The target was a MoaD/ThiS family protein from Bellilinea.

Target sequence: MPKAVHRRKKEMAETIRVQISAPFEVPGQDTAGWVQLPAGSRVSDLLRLARPPLALRLLPVVVNGKTAGRRHVLQDGDRVVFLLPMSGG

Starting minibinder sequence: QNLFKIAFEYYSDDEKEKLKYAFEYYKKHGHLDPELEEFLKDIFSEDDEEEVASDLEELYKYLNA

Predicted structure:
């Protein structure tokens, strides 16, 4: 059982926060859409965390208004949007 | 299966043909086509070639249905 007596403030140094809009649940996402991830995380790491079905993993991703690939490295404050299917669209 | 139809609205016919070709190449040669490496890495989140091939097989079945 880890001891809380050590004053650990490393969370900010080890993590980034990204705001995610996705058609699948993202573990740890708050009501405003923010998720904490380890620094250096990529879009692919987010998909491994959420484990959506393959078809949803194929959706285009936009980061800060620009198309991004699965290997894109996320930065603190990034806004990540998985483009929702437009039925009939 | 219907989810694939929706997802592939975002993919060109050329990209779909590349996906089919990638699986066919893998079946024939036992490894992924190195010339498609960047294309496949951009679509799939896996570094493991066998996992990528498994995903390609699932897509191949859909695209050829």
């Amino acid at each position: 059982m880890p001891k809380a007596v050590h004053r650990r403030k490393k969370e900010m140094a080890e993590t980034i926060r990204v705001q995610i809009s996705a058609p699948f649940e993202v573990p740890g996402q708050d009501t405003a859409g923010w998720v904490q991830l380890p620094a250096g995380s990529r879009v692919s790491d987010l998909l491994r965390l959420a484990r959506p079905p393959l078809a949803l993993r194929l959706l285009p991703v936009v980061v800060n208004g620009k198309t991004a690939g699965r290997r894109h490295v996320l930065q603190d404050g990034d806004r990540v949007v998985f483009l929702l299917p437009m039925s009939g669209g | 299966q219907n989810l694939f139809k929706i997802a592939f609205e975002y993919y060109s016919d050329d990209e779909k043909e590349k996906l089919k070709y990638a699986f066919e190449y893998y079946k024939k040669h036992g490894h992924l086509d190195p010339e498609l490496e960047e294309f496949l890495k951009d679509i799939f989140s896996e570094d493991d070639e066998e996992e990528v091939a498994s995903d390609l097989e699932e897509l191949y079945k859909y695209l050829n249905a």

All structures and binding changes were computed by a model, not measured.

The first variant combined the binder edits E46->L and L59->M, with no clear change in predicted binding. Loop position 46 only grazed the target's arginines with either side chain. In helix 4, methionine kept the leucine's contact with target L58 but not with L54. Contacts elsewhere came and went, and the starting design remained the baseline.

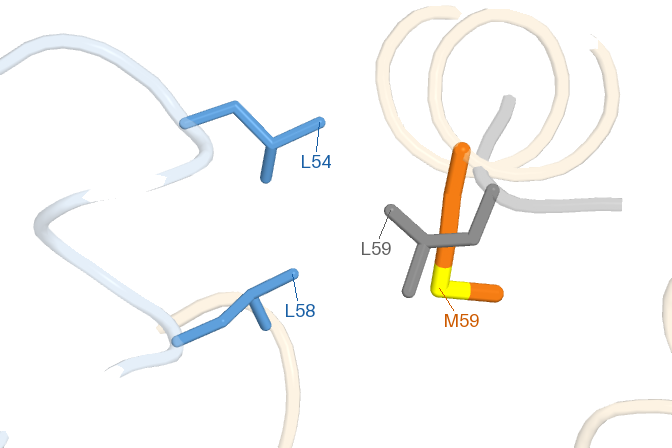
Binder edit L59->M, with the old side chain in gray, the new one in orange, and target L54 and L58 in blue. Only one of the repeated predictions is pictured each time, with dashes for its possible hydrogen bonds; the text counts only contacts that most of the models share.

E38->G with D55->E gave a predicted loss. Binder E38 in helix 3 and D55 in helix 4 had formed salt bridges with target R71 and R57, respectively. Glycine removed one charge and glutamate extended the reach of the other. Either could have hurt, but the model gave no reliable structure to tell them apart.

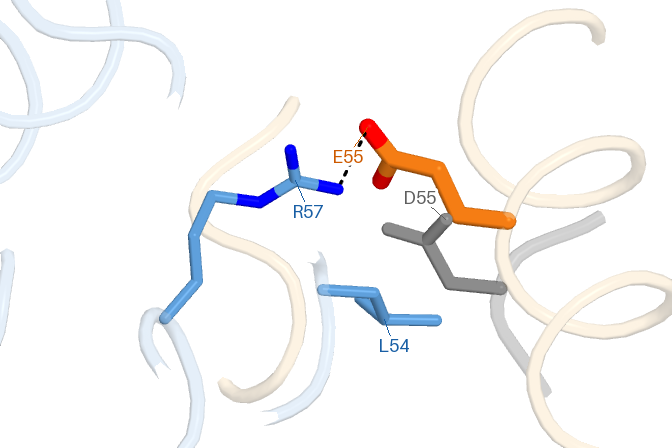
Binder edit D55->E beside target L54 and R57.

L3->K and F4->Y, both in helix 1, left predicted binding about level. The leucine had rested against target L56, whereas lysine only brushed A55. Tyrosine covered target L54, A55 and L58 as phenylalanine had, suggesting that this nonpolar patch accepted either ring.

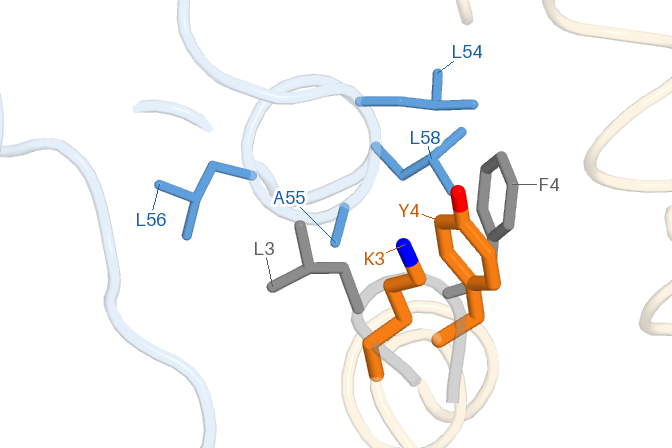
Binder edits F4->Y and L3->K with target L54, A55, L56 and L58.

With E58->D and L59->V in helix 4, the binder was about as likely to bind, by the model. The shorter aspartate still reached target L54, while valine drew back from L54 and L58. Binder F44 picked up contacts with target R57 and L58, which may have compensated.

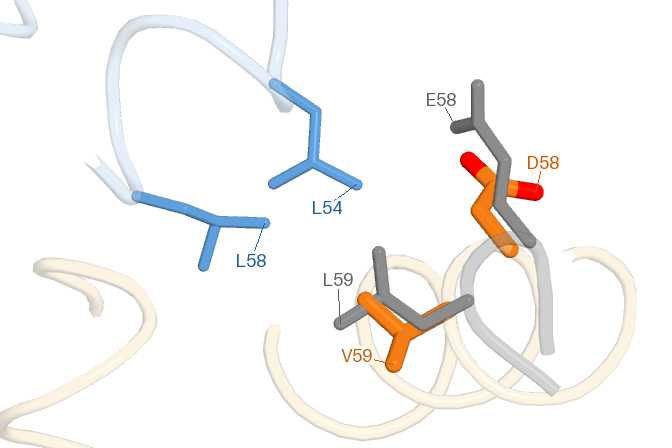
Binder edits L59->V and E58->D near target L54 and L58.

Pairing F4->Y with F44->Y brought a large predicted loss. Both phenylalanines had lain against target L54, and the variant could not be placed with confidence. Since Y4 had been tolerated earlier, suspicion fell on position 44 in helix 3, where a hydroxyl may have been costly to bury.

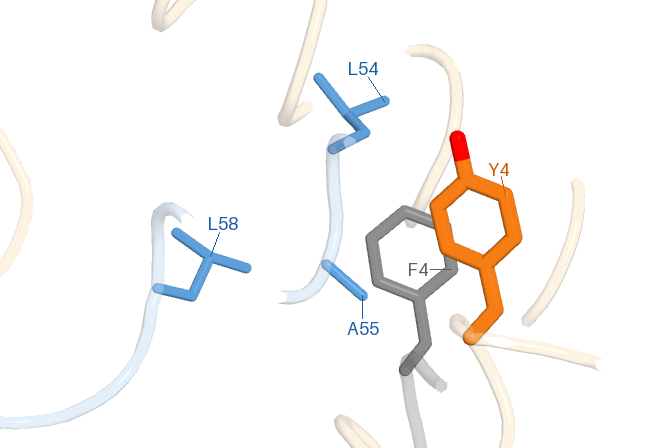
Binder edit F4->Y with target L54, A55 and L58.

Y10->W and L59->M made little predicted difference. In helix 1, the tyrosine had touched target P60 and L83 and hydrogen-bonded to the L84 backbone. Tryptophan also spread onto target L84 and P85 and bonded to the L83 backbone instead, while methionine kept the leucine's contacts. The wider coverage brought no evident benefit.

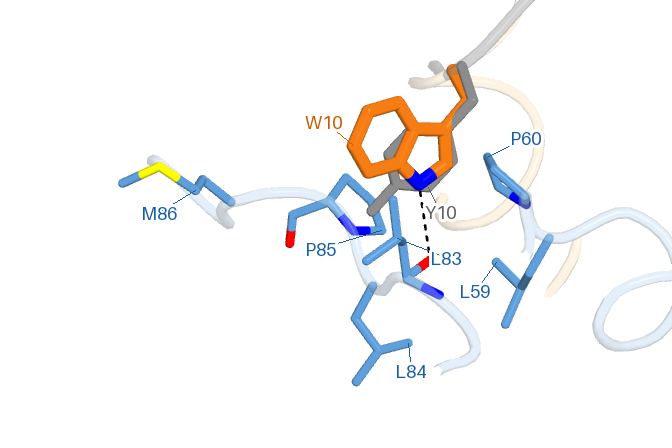
Binder edit Y10->W among target L59, P60 and L83 through M86.

L3->R plus E58->H made the binder less likely to bind, by the model. The original residues had leaned on target L56 and L54, respectively. Both positions had accepted other substitutions, and without a trustworthy structure the cause stayed unclear.

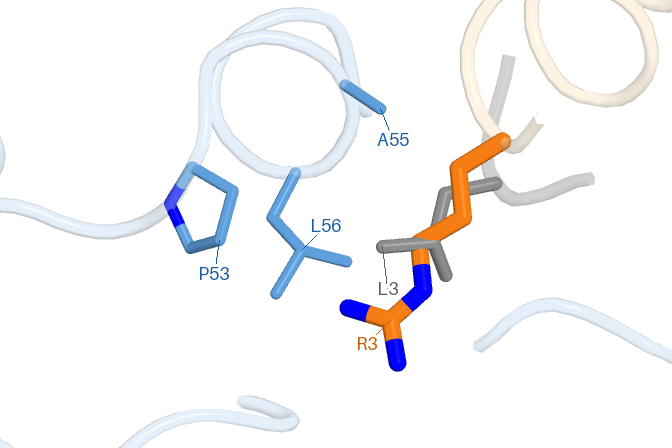
Binder edit L3->R, laid onto the earlier design's pose, near target P53, A55 and L56.

A7->L with Y60->F produced a predicted gain and became the baseline. The alanine in helix 1 had touched target L58, yet neither L7 nor F60, in helix 4, made a steady target contact. The binder shifted: its I6 met target L58 and L59, its K41 backbone hydrogen-bonded to target R48, and its F4 left the nonpolar patch. The benefit may have come through this repositioning, and neither edit could be credited alone.

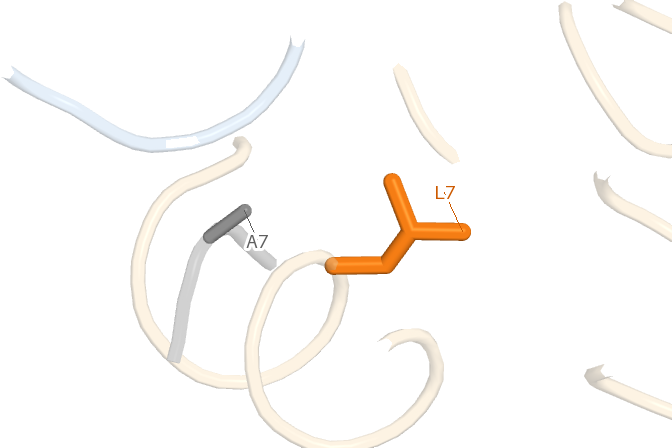
Binder edit A7->L, with the old binder laid onto the new pose and no target residue near enough to draw.

S45->G and D55->N yielded a predicted gain, and both were carried forward. The loop serine had rested on target L47, whereas glycine used its backbone to hydrogen-bond with target R57 and the R48 backbone, perhaps helped by its flexibility. Asparagine kept the contact with target L54 but gave up the R57 salt bridge. The binder shifted again, returning F4 to target L54, A55 and L58 as I6 lost its recent contacts.

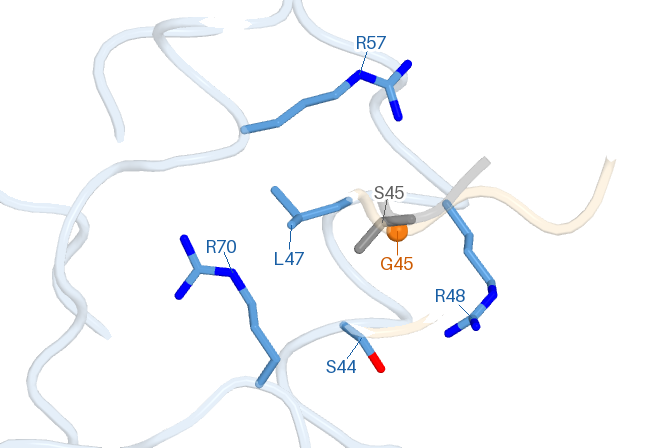
Binder edit S45->G with target S44, L47, R48, R57 and R70.

I43->E together with A65->Q led to a large predicted loss. Binder I43, in helix 3, had skimmed target L47, R57, L58 and R70, and the terminal alanine had no steady partner. A charge near those leucines might have been unfavorable, but no dependable structure emerged to support that reading or to separate the edits.

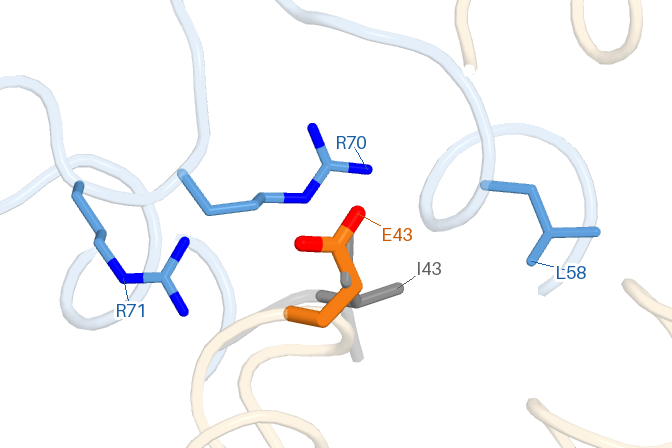
Binder edit I43->E near target L58, R70 and R71.

With D42->A and L59->A, the model judged binding far less likely. Binder D42, in helix 3, had formed salt bridges with both target R48 and R71, while binder L59 now only grazed the target. Losing that acid was a plausible cause, though trimming the leucine could also have loosened the binder's core. The variant's placement was uncertain.

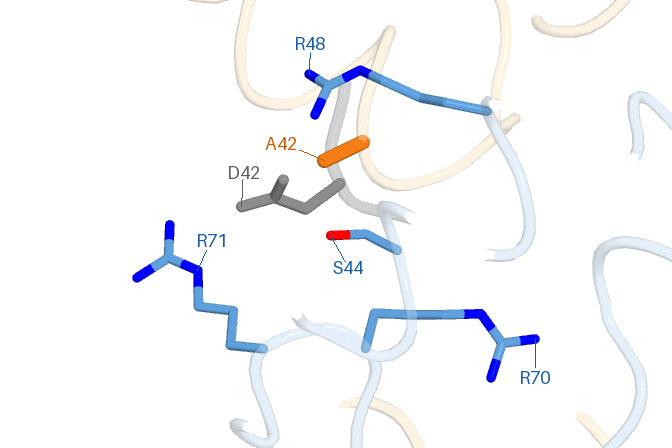
Binder edit D42->A with target S44, R48, R70 and R71.

Y10->V and F39->K resulted in a steep predicted loss. The tyrosine had lain against target P60 and P85, a surface that the short valine might have covered poorly. Binder F39, in helix 3, had brushed target R71, so lysine may have introduced charge repulsion. No convincing complex was available to check either idea.

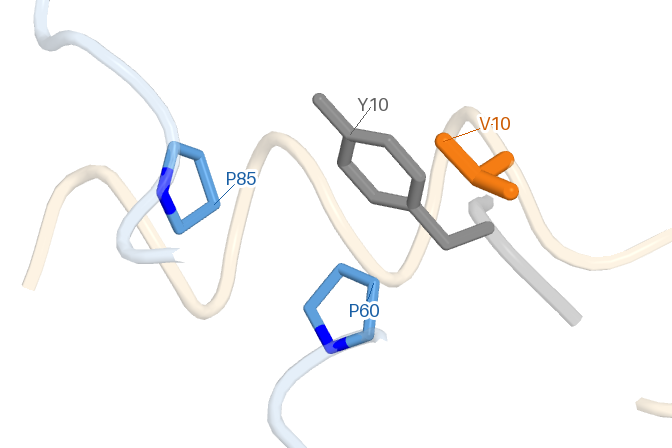
Binder edit Y10->V, laid onto the earlier design's pose, beside target P60 and P85.

The variant carrying F39->Y and D47->H was much less likely to bind, by the model. Tyrosine grazed target R71 much as phenylalanine had. In the loop, histidine still touched target R48 but replaced a salt bridge with a hydrogen bond, and binder G45 lost its bond to that arginine's backbone. Weaker charge pairing was a reasonable explanation, though the added hydroxyl could not be cleared.

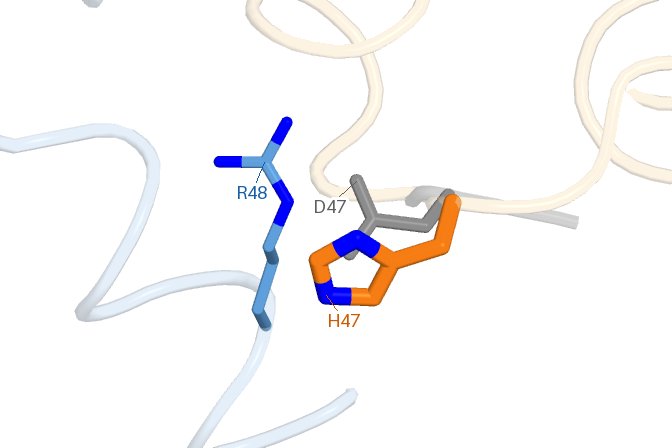
Binder edit D47->H beside target R48.

L19->F with I43->E gave a predicted gain and became the baseline. Glutamate settled against target R70, which isoleucine had only skimmed, while position 19 in helix 2 made no steady target contact. Binder L3 regained target A55, although binder Y11 and G45 lost hydrogen bonds. The same glutamate had featured in a large predicted loss alongside A65->Q, so the accompanying edit mattered. F19 may have adjusted the binder's internal packing, but the contacts did not explain the reversal.

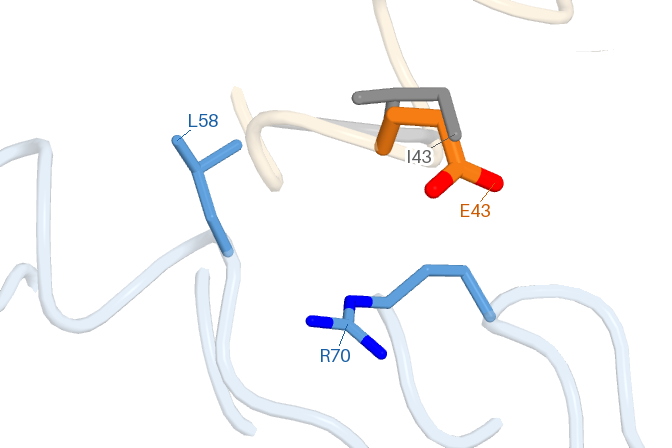
Binder edit I43->E with target L58 and R70.

For F4->S and S54->A, the model predicted a large loss. Serine gave up the ring's hold on target L54, A55 and L58. Binder L7, by now part of the interface, also lost target A55, L59 and P85. Binder position 54, in helix 4, had no steady target contact either way, so removal of the ring was the likelier cause.

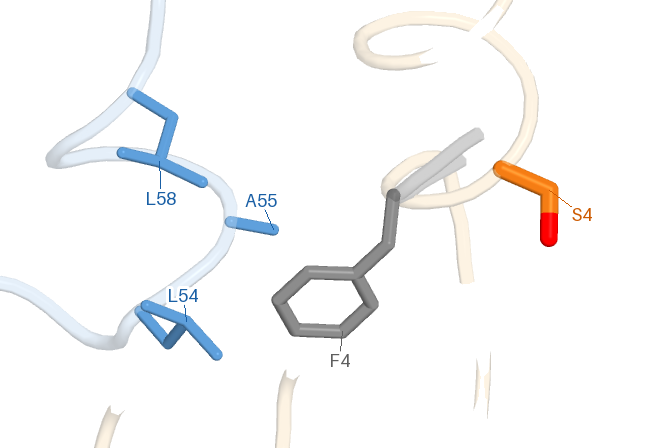
Binder edit F4->S with target L54, A55 and L58.

D13->E and P34->K left the prediction essentially unchanged. These binder positions, in helices 2 and 3, had no lasting contact with the target before or after.

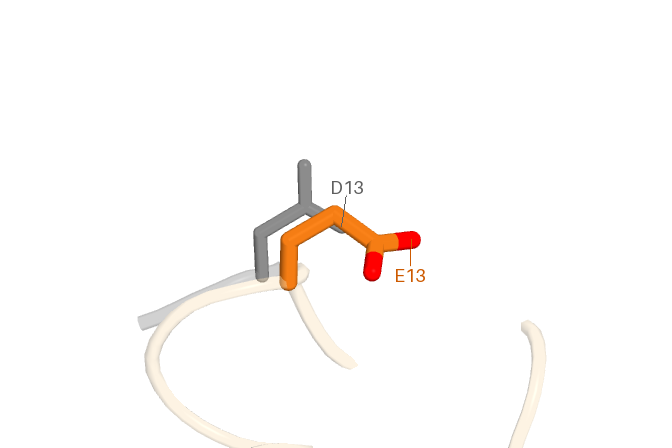
Binder edit D13->E, with no target residue near enough to draw.

Y10->L with E51->K was roughly neutral in the model, and the baseline stood. Leucine kept target P60 but not P85, and binder L7 lost target A55. Position 51, in helix 4, made no steady contact. A sizeable aliphatic side chain thus seemed able to stand in for the ring at position 10.

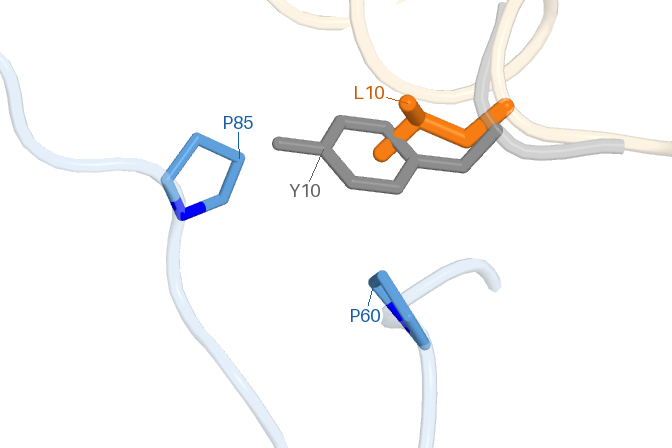
Binder edit Y10->L beside target P60 and P85.

The best design carried A7->L, L19->F, I43->E, S45->G, D55->N and Y60->F. By the model, it was far more likely to bind than the starting design, and its interface was predicted with confidence.

Final sequence: QNLFKILFEYYSDDEKEKFKYAFEYYKKHGHLDPELEEFLKDEFGEDDEEEVASNLEELFKYLNA

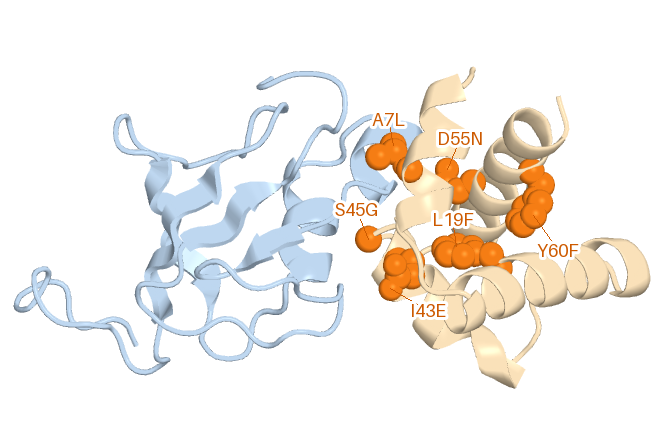
The whole final complex, with the target in pale blue, the binder in pale orange, and side chains that differ from the start as orange spheres.

The predictions favored a binder that covered the target's nonpolar surface and met the neighboring arginines with acids. On the nonpolar side, that meant an aromatic ring at binder position 4 over target L54, A55 and L58, and phenylalanine at 44 against the same two leucines. Binder L7 reached target A55, L58, L59 and P85, and position 10 accepted tyrosine, tryptophan or leucine against target P60.

On the charged side, binder D42 paired with target R48 and R71, D47 with target R48, and E46 with target R51, while E43 lay against target R70. The retained edits were favored as pairs and never tested singly: L7 with F60, G45 with N55, and E43 with F19.

The predictions argued against small side chains at binder positions 4 and 10, removal of the acids at 42 and 47, and more polar replacements for F39 or F44, although each of these warnings came from a double edit.